Researcher: The starting design is an antibody Fv against holo-acyl-carrier-protein synthase from Nitrososphaerota.

Target: MIEKFGIGIDVVSVERFSSKEFFKNTEFYEKIFTQNEINYCTKFKNPYPHFAGKFALKEAVIKALNEKIDLLDIETFHENDKPCVKLKNHKNSFSLSSITHENTVAIAVFLIEFS

Starting Fv: VH: QVQLVQSGAEVKKPGSSVKVSCKASGYTFDHDRIHWVRQAPGQGLEWIGVINTGTGVAAYNQKFKGRATITADKSTSTAYMELSSLRSEDTAVYYCARNEGDENDSLIGLGVWGQGTLVTVSS VL: QIQLTQSPSSLSASVGDRVTITCSASSSIFNTYWYQQKPGKAPKAWIYKTSTLHSGVPSRFSGSGSGTDYTLTISSLQPEDFATYYCQQSYQGRLTFGGGTKVEIK

Backbone model:
Amino acid sequence: MIEKFGIGIDVVSVERFSSKEFFKNTEFYEKIFTQNEINYCTKFKNPYPHFAGKFALKEAVIKALNEKIDLLDIETFHENDKPCVKLKNHKNSFSLSSITHENTVAIAVFLIEFS
Amino acid sequence: QVQLVQSGAEVKKPGSSVKVSCKASGYTFDHDRIHWVRQAPGQGLEWIGVINTGTGVAAYNQKFKGRATITADKSTSTAYMELSSLRSEDTAVYYCARNEGDENDSLIGLGVWGQGTLVTVSS
Amino acid sequence: QIQLTQSPSSLSASVGDRVTITCSASSSIFNTYWYQQKPGKAPKAWIYKTSTLHSGVPSRFSGSGSGTDYTLTISSLQPEDFATYYCQQSYQGRLTFGGGTKVEIK
Repeated sequence: MIEKFGIGIDVVSVERFSSKEFFKNTEFYEKIFTQNEINYCTKFKNPYPHFAGKFALKEAVIKALNEKIDLLDIETFHENDKPCVKLKNHKNSFSLSSITHENTVAIAVFLIEFS
Repeated sequence: QVQLVQSGAEVKKPGSSVKVSCKASGYTFDHDRIHWVRQAPGQGLEWIGVINTGTGVAAYNQKFKGRATITADKSTSTAYMELSSLRSEDTAVYYCARNEGDENDSLIGLGVWGQGTLVTVSS
Repeated sequence: QIQLTQSPSSLSASVGDRVTITCSASSSIFNTYWYQQKPGKAPKAWIYKTSTLHSGVPSRFSGSGSGTDYTLTISSLQPEDFATYYCQQSYQGRLTFGGGTKVEIK
């Protein structure tokens, strides 16, 4: 039963992104985040906790799957204020995500049931 | 309480430059986004650019790239917009404005505006 | 670049009339922001995130829309509502304004 699940957790320093001002470093962000993810984060006055949260979720996904996956192939989004993940080249599976952040750190957890 | 106070009106000749100042008070300047917007007589609002006052990094409307320079001085809580190679079409009121966040830090628009600076370009 | 087209460019209406101003985007946007500007004054923030009124804005104002089509509505026009209204969108920290709609009271 437990062998049917993958779980990942990651913590990311917000400074990892705040030290790279978005307007000056757009190529850095576009290597990590999709356009939809960038659009979401930049609707906040301080986008960097949100970038850190999405990055933490992507890292949590990689840990849960124990695979090398390109960061741009992991699409994070929100549905009814709940963080969700879509994987470009993976079978549909049941998954759960959560993100939290403070001014200095972001934490994400990802749980997936292997079918 | 939160205020943006701009420098006075200017009359300029074509081909010259103008530098408009915008002094902030009543708020923490270091973590702010200051936008510059102009309005030609009888016309609408036109976005020039924005600066992150914490990092000093600016972004510009492509129309003004190469002619506009937006800067900030944290020690005086003042933002500046310089427009070079002035033409008669640059005659406008130039505003600085501050983008604000709500309780969830979502941007709620330009809530604080300077009084405007009339720049007249005439031969 | 996203363009915003406001309609009408101007209108005259009587006190008590329902007034609707439209803002159409050249491609899909997530939200609009609205500003009221009276002659000789700086604009004032009026509506944000499409439908939320800024503090002090009378409840006769409302905003709605999605995709490319957004509106500002005044349910019962008052003399103090004489102004020009601008829509605005933001894309990754960059702003675009509509051309404005001048509302005149008959």

How does it sit?

Modeller: With each chain numbered sequentially, CDR-H2 of VH lies against target E21, F23 and K24, while CDR-H3 follows target K43 through N46. VL meets the target helix carrying Q35, I38 and N39. All structures and binding effects here are computed estimates, untested by experiment.

Researcher: With that as the reference, what does VH D105N do?

Modeller: D105 rests against target K45, shares a backbone hydrogen bond with it, and also bonds to the backbone of target N46. Predicted affinity falls sharply with asparagine, and no reliable pose emerges. The negative charge probably matters beside that lysine and backbone.

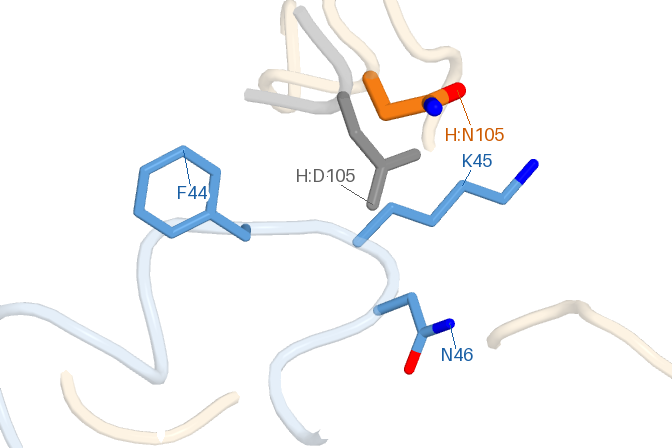
VH D105N is overlaid on the earlier pose, with the old side chain gray, the new one orange, and target F44, K45 and N46 blue. Here and below, any dashes link polar atoms that lie close in one sampled model; a bond that most other predictions lack is treated as absent in the text.

Researcher: And VH V50F?

Modeller: V50 sits against target F23. The substitution is predicted to impair binding severely. The complex cannot be placed with confidence, but a ring may be too bulky for this space.

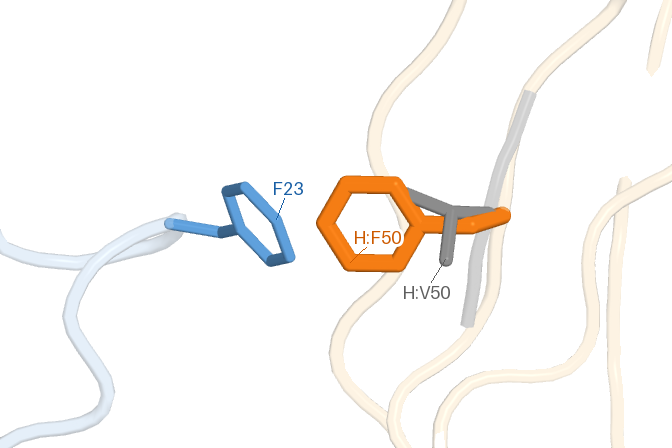
VH V50F is overlaid on the earlier pose beside target F23.

Researcher: What about VH L107Q?

Modeller: L107 nestles against target K43, F44 and K45, with a backbone hydrogen bond to K43. Computed binding goes down steeply, leaving the pose uncertain. A polar amide likely suits the ring and lysine carbon chains poorly.

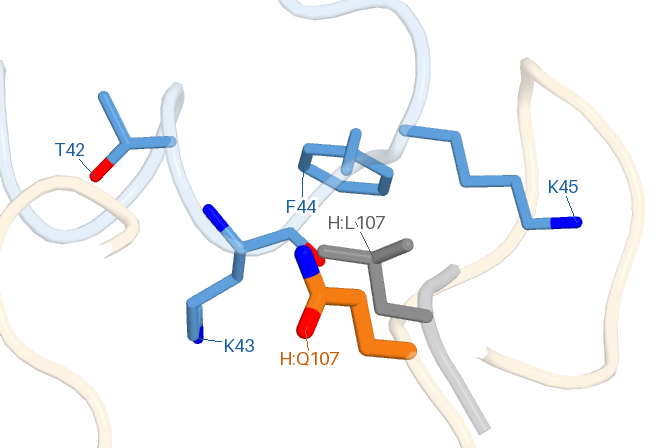
VH L107Q is shown with target T42 through K45.

Researcher: How does VH V57G fare?

Modeller: V57 presses on target E21, F23 and K24. Predicted affinity rises, making this the reference. Glycine only grazes those residues, so the gain may come from relieved crowding or a freer backbone.

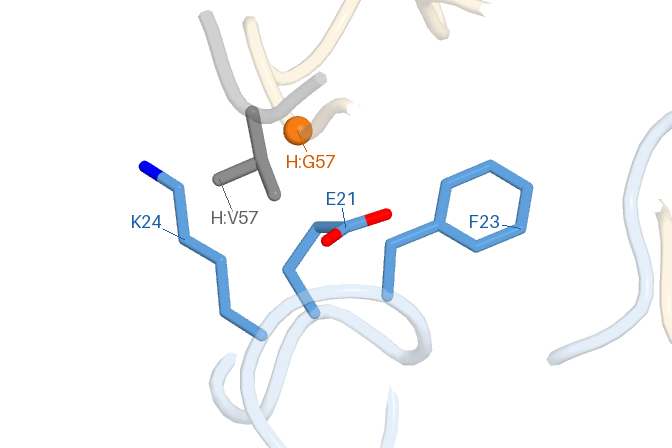
VH V57G appears beside target E21, F23 and K24.

Researcher: What happens with VH L107G?

Modeller: This removes the leucine side chain lying along target K43 through K45. The variant underperforms badly in silico and has no dependable pose, probably because hydrophobic packing is lost.

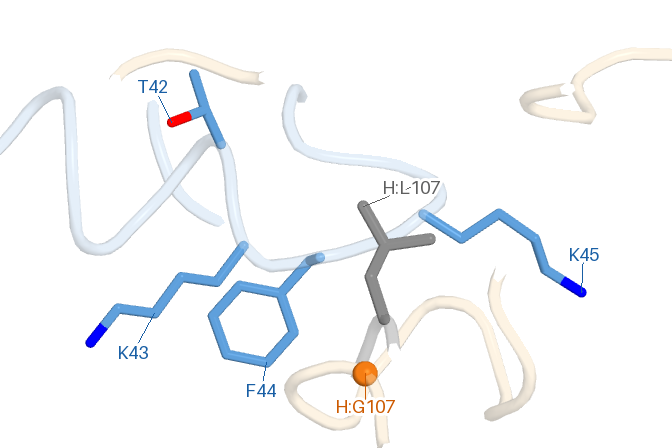
VH L107G is drawn with target T42 through K45.

Researcher: And VL F30D?

Modeller: F30 leans on target N39 and K43. Predicted affinity increases greatly, and the substitution joins the reference. Aspartate forms a salt bridge with K43, the likely source of the gain. VL S90 and Q92 also gain hydrogen bonds to target K43 and Q35, respectively, and VH R33 shifts its bond from the backbone of target K45 to that of F44.

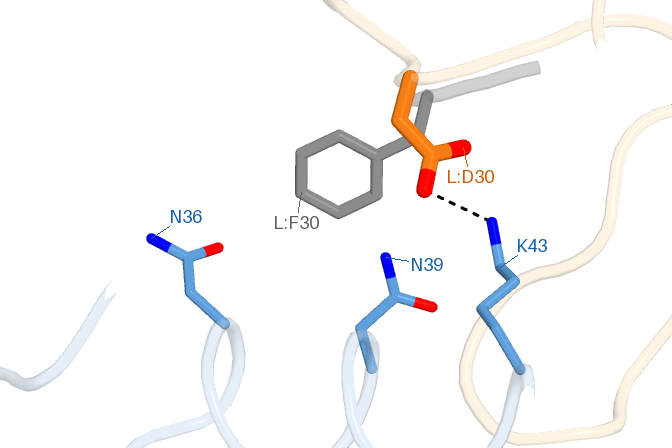
VL F30D is shown with target N36, N39 and K43.

Researcher: What does VH S106I do?

Modeller: S106 only brushes target K43 and F44. Computed binding holds about level, so the reference stays. Isoleucine does settle against F44, without evident benefit.

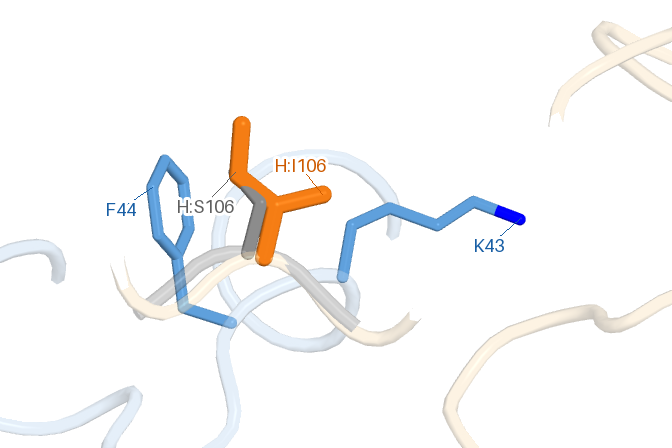
VH S106I appears beside target K43 and F44.

Researcher: How about VH N52V?

Modeller: N52 hydrogen-bonds to target E21 in the starting design but hardly reaches it in the reference. Valine is predicted to improve binding and is carried forward. It meets target F23, suggesting that a nonpolar contact is worth more here than a marginal polar one. VH R33 also returns to the target K45 backbone.

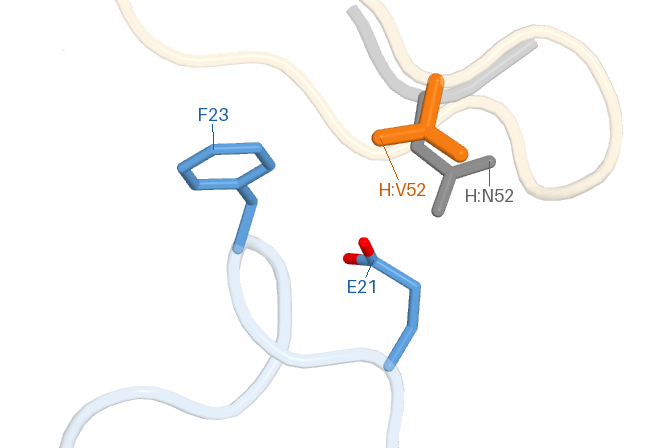
VH N52V is drawn with target E21 and F23.

Researcher: And VH S106E?

Modeller: The serine still skims target K43 and F44. Predicted affinity is essentially unchanged, and serine stays. Glutamate lies against F44 but forms no salt bridge with the nearby lysines.

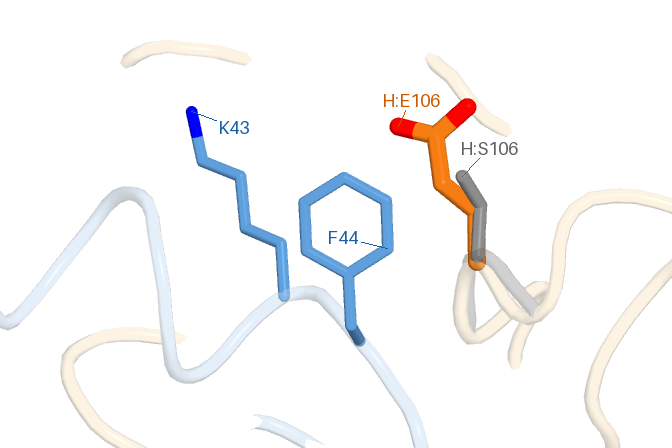
VH S106E is shown with target K43 and F44.

Researcher: What comes of VH V50Y?

Modeller: V50 shares target F23 with VH V52 and A59. With tyrosine, computed binding goes down sharply. The ring still contacts F23, while VH R33 changes backbone partners on the target. Since both aromatic substitutions fare poorly, excess bulk is the likely cause.

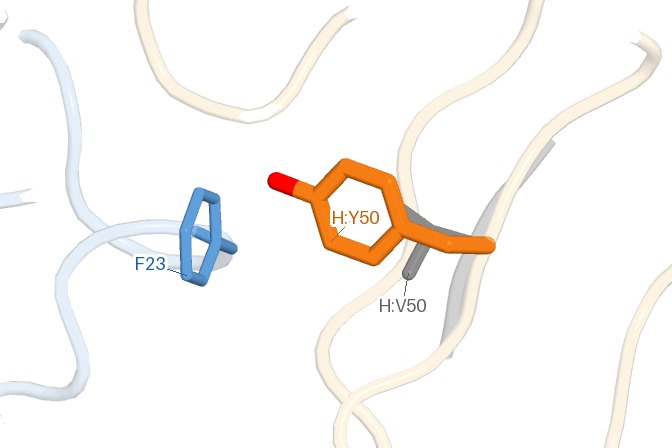
VH V50Y appears beside target F23.

Researcher: What about VH G56Q?

Modeller: G56 has only a glancing contact with target K24. This trial performs about like the reference in silico and is not kept. Glutamine engages K24 no further.

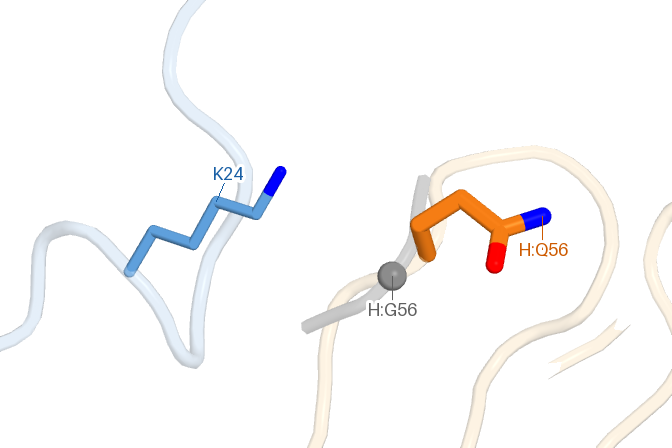
VH G56Q is drawn with target K24.

Researcher: And VH G57V?

Modeller: G57 lightly touches target E21, F23 and K24. Predicted affinity decreases when valine returns, so glycine stays. Valine packs against all three, but the hydrogen bond from the VH T55 backbone to K24 disappears. A side chain here may disturb how the loop seats.

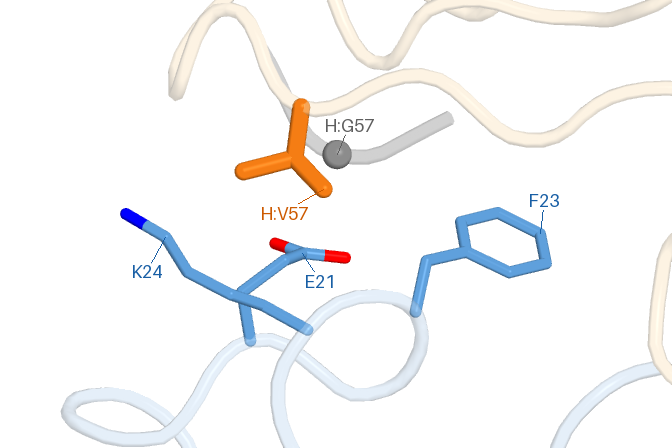
VH G57V is shown with target E21, F23 and K24.

Researcher: How does VH L107I compare?

Modeller: The leucine covers target K43, F44 and K45. Computed binding barely moves, and the reference stands. Isoleucine preserves that packing and the backbone bond to K43, so, unlike glutamine or glycine, it seems to supply the necessary hydrophobic bulk.

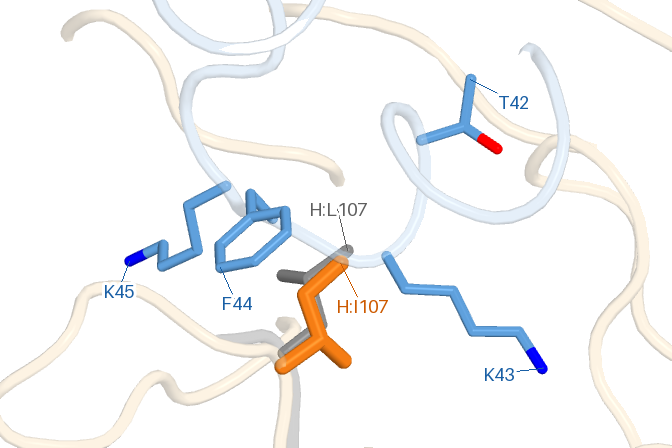
VH L107I appears with target T42 through K45.

Researcher: What does VH S106D do?

Modeller: It replaces the serine at the fringe of target K43 and F44. Predicted affinity stays much the same, and the reference is retained. Aspartate contacts F44, as isoleucine and glutamate do, suggesting that this contact adds little.

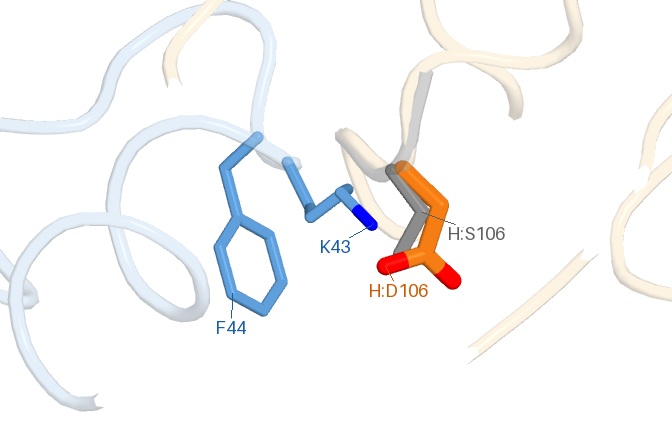
VH S106D is drawn with target K43 and F44.

Researcher: And VH R33Q?

Modeller: R33, in CDR-H1, hydrogen-bonds to the target K45 backbone. Computed binding is about equal, and arginine stays. Glutamine makes no lasting target contact, so that bond, which wanders between variants, appears dispensable.

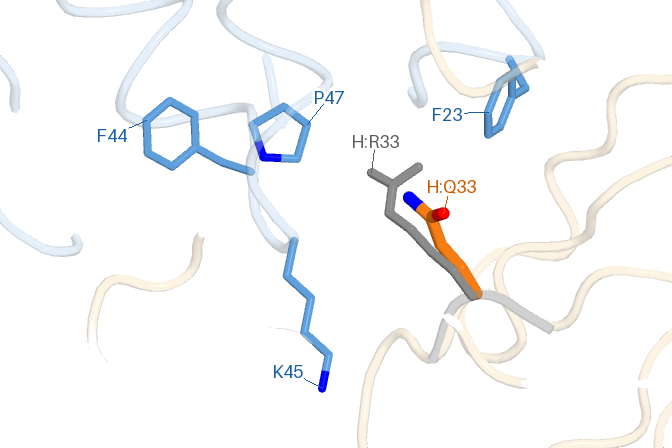
VH R33Q is shown with target F23, F44, K45 and P47.

Researcher: What happens with VH G57L?

Modeller: The glycine sits just within reach of target E21, F23 and K24. Leucine underperforms in silico by a wide margin. It rests on E21 and K24, but VH T55 and R33 lose their bonds to target K24 and K45, respectively. The order of glycine, then valine, then leucine suggests crowding that grows with size.

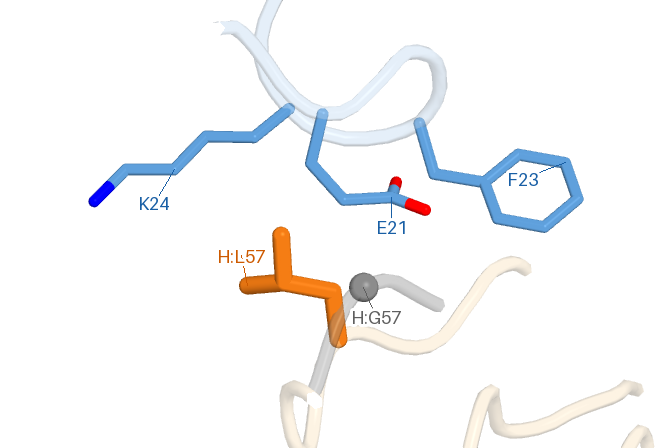
VH G57L appears beside target E21, F23 and K24.

Researcher: Which design ranks highest overall?

Modeller: The one combining VH N52V, VH V57G and VL F30D. Its predicted affinity is far above that of the start, and its interface is modelled with confidence.

Its sequence: VH: QVQLVQSGAEVKKPGSSVKVSCKASGYTFDHDRIHWVRQAPGQGLEWIGVIVTGTGGAAYNQKFKGRATITADKSTSTAYMELSSLRSEDTAVYYCARNEGDENDSLIGLGVWGQGTLVTVSS VL: QIQLTQSPSSLSASVGDRVTITCSASSSIDNTYWYQQKPGKAPKAWIYKTSTLHSGVPSRFSGSGSGTDYTLTISSLQPEDFATYYCQQSYQGRLTFGGGTKVEIK

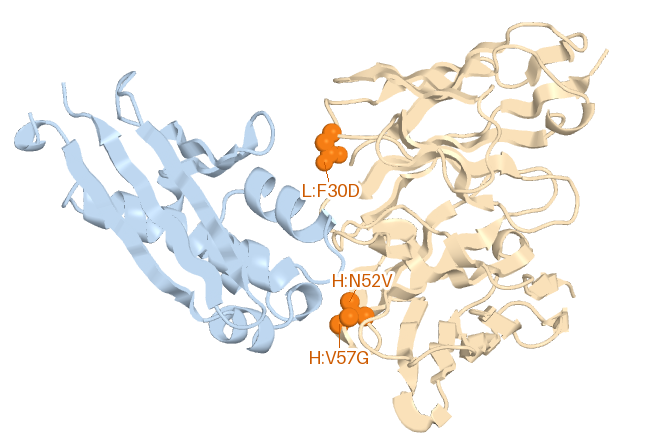
The whole final complex shows the target in pale blue, the binder in pale orange, and side chains that differ from the start as orange spheres.

Researcher: What does this target want from a binder?

Modeller: The predictions favor a close fit at two patches. Around target F23, they favor compact nonpolar side chains, with valine at VH 50 and 52, and glycine at VH 57. Along target K43 through N46, they favor leucine or isoleucine at VH 107 and aspartate at VH 105 and VL 30. Salt bridges meet both lysines, VL D30 pairing with K43 and VH D32 with K45, while VL Y91 and Q92 contact the adjoining helix, though no trial tests D32, Y91 or Q92.

VH 33, 56 and 106 tolerate the substitutions tried without predicted gain. To preserve computed binding, avoid aromatic rings at VH 50, added bulk at VH 57, asparagine in place of the charge at VH 105, and a polar or missing side chain at VH 107.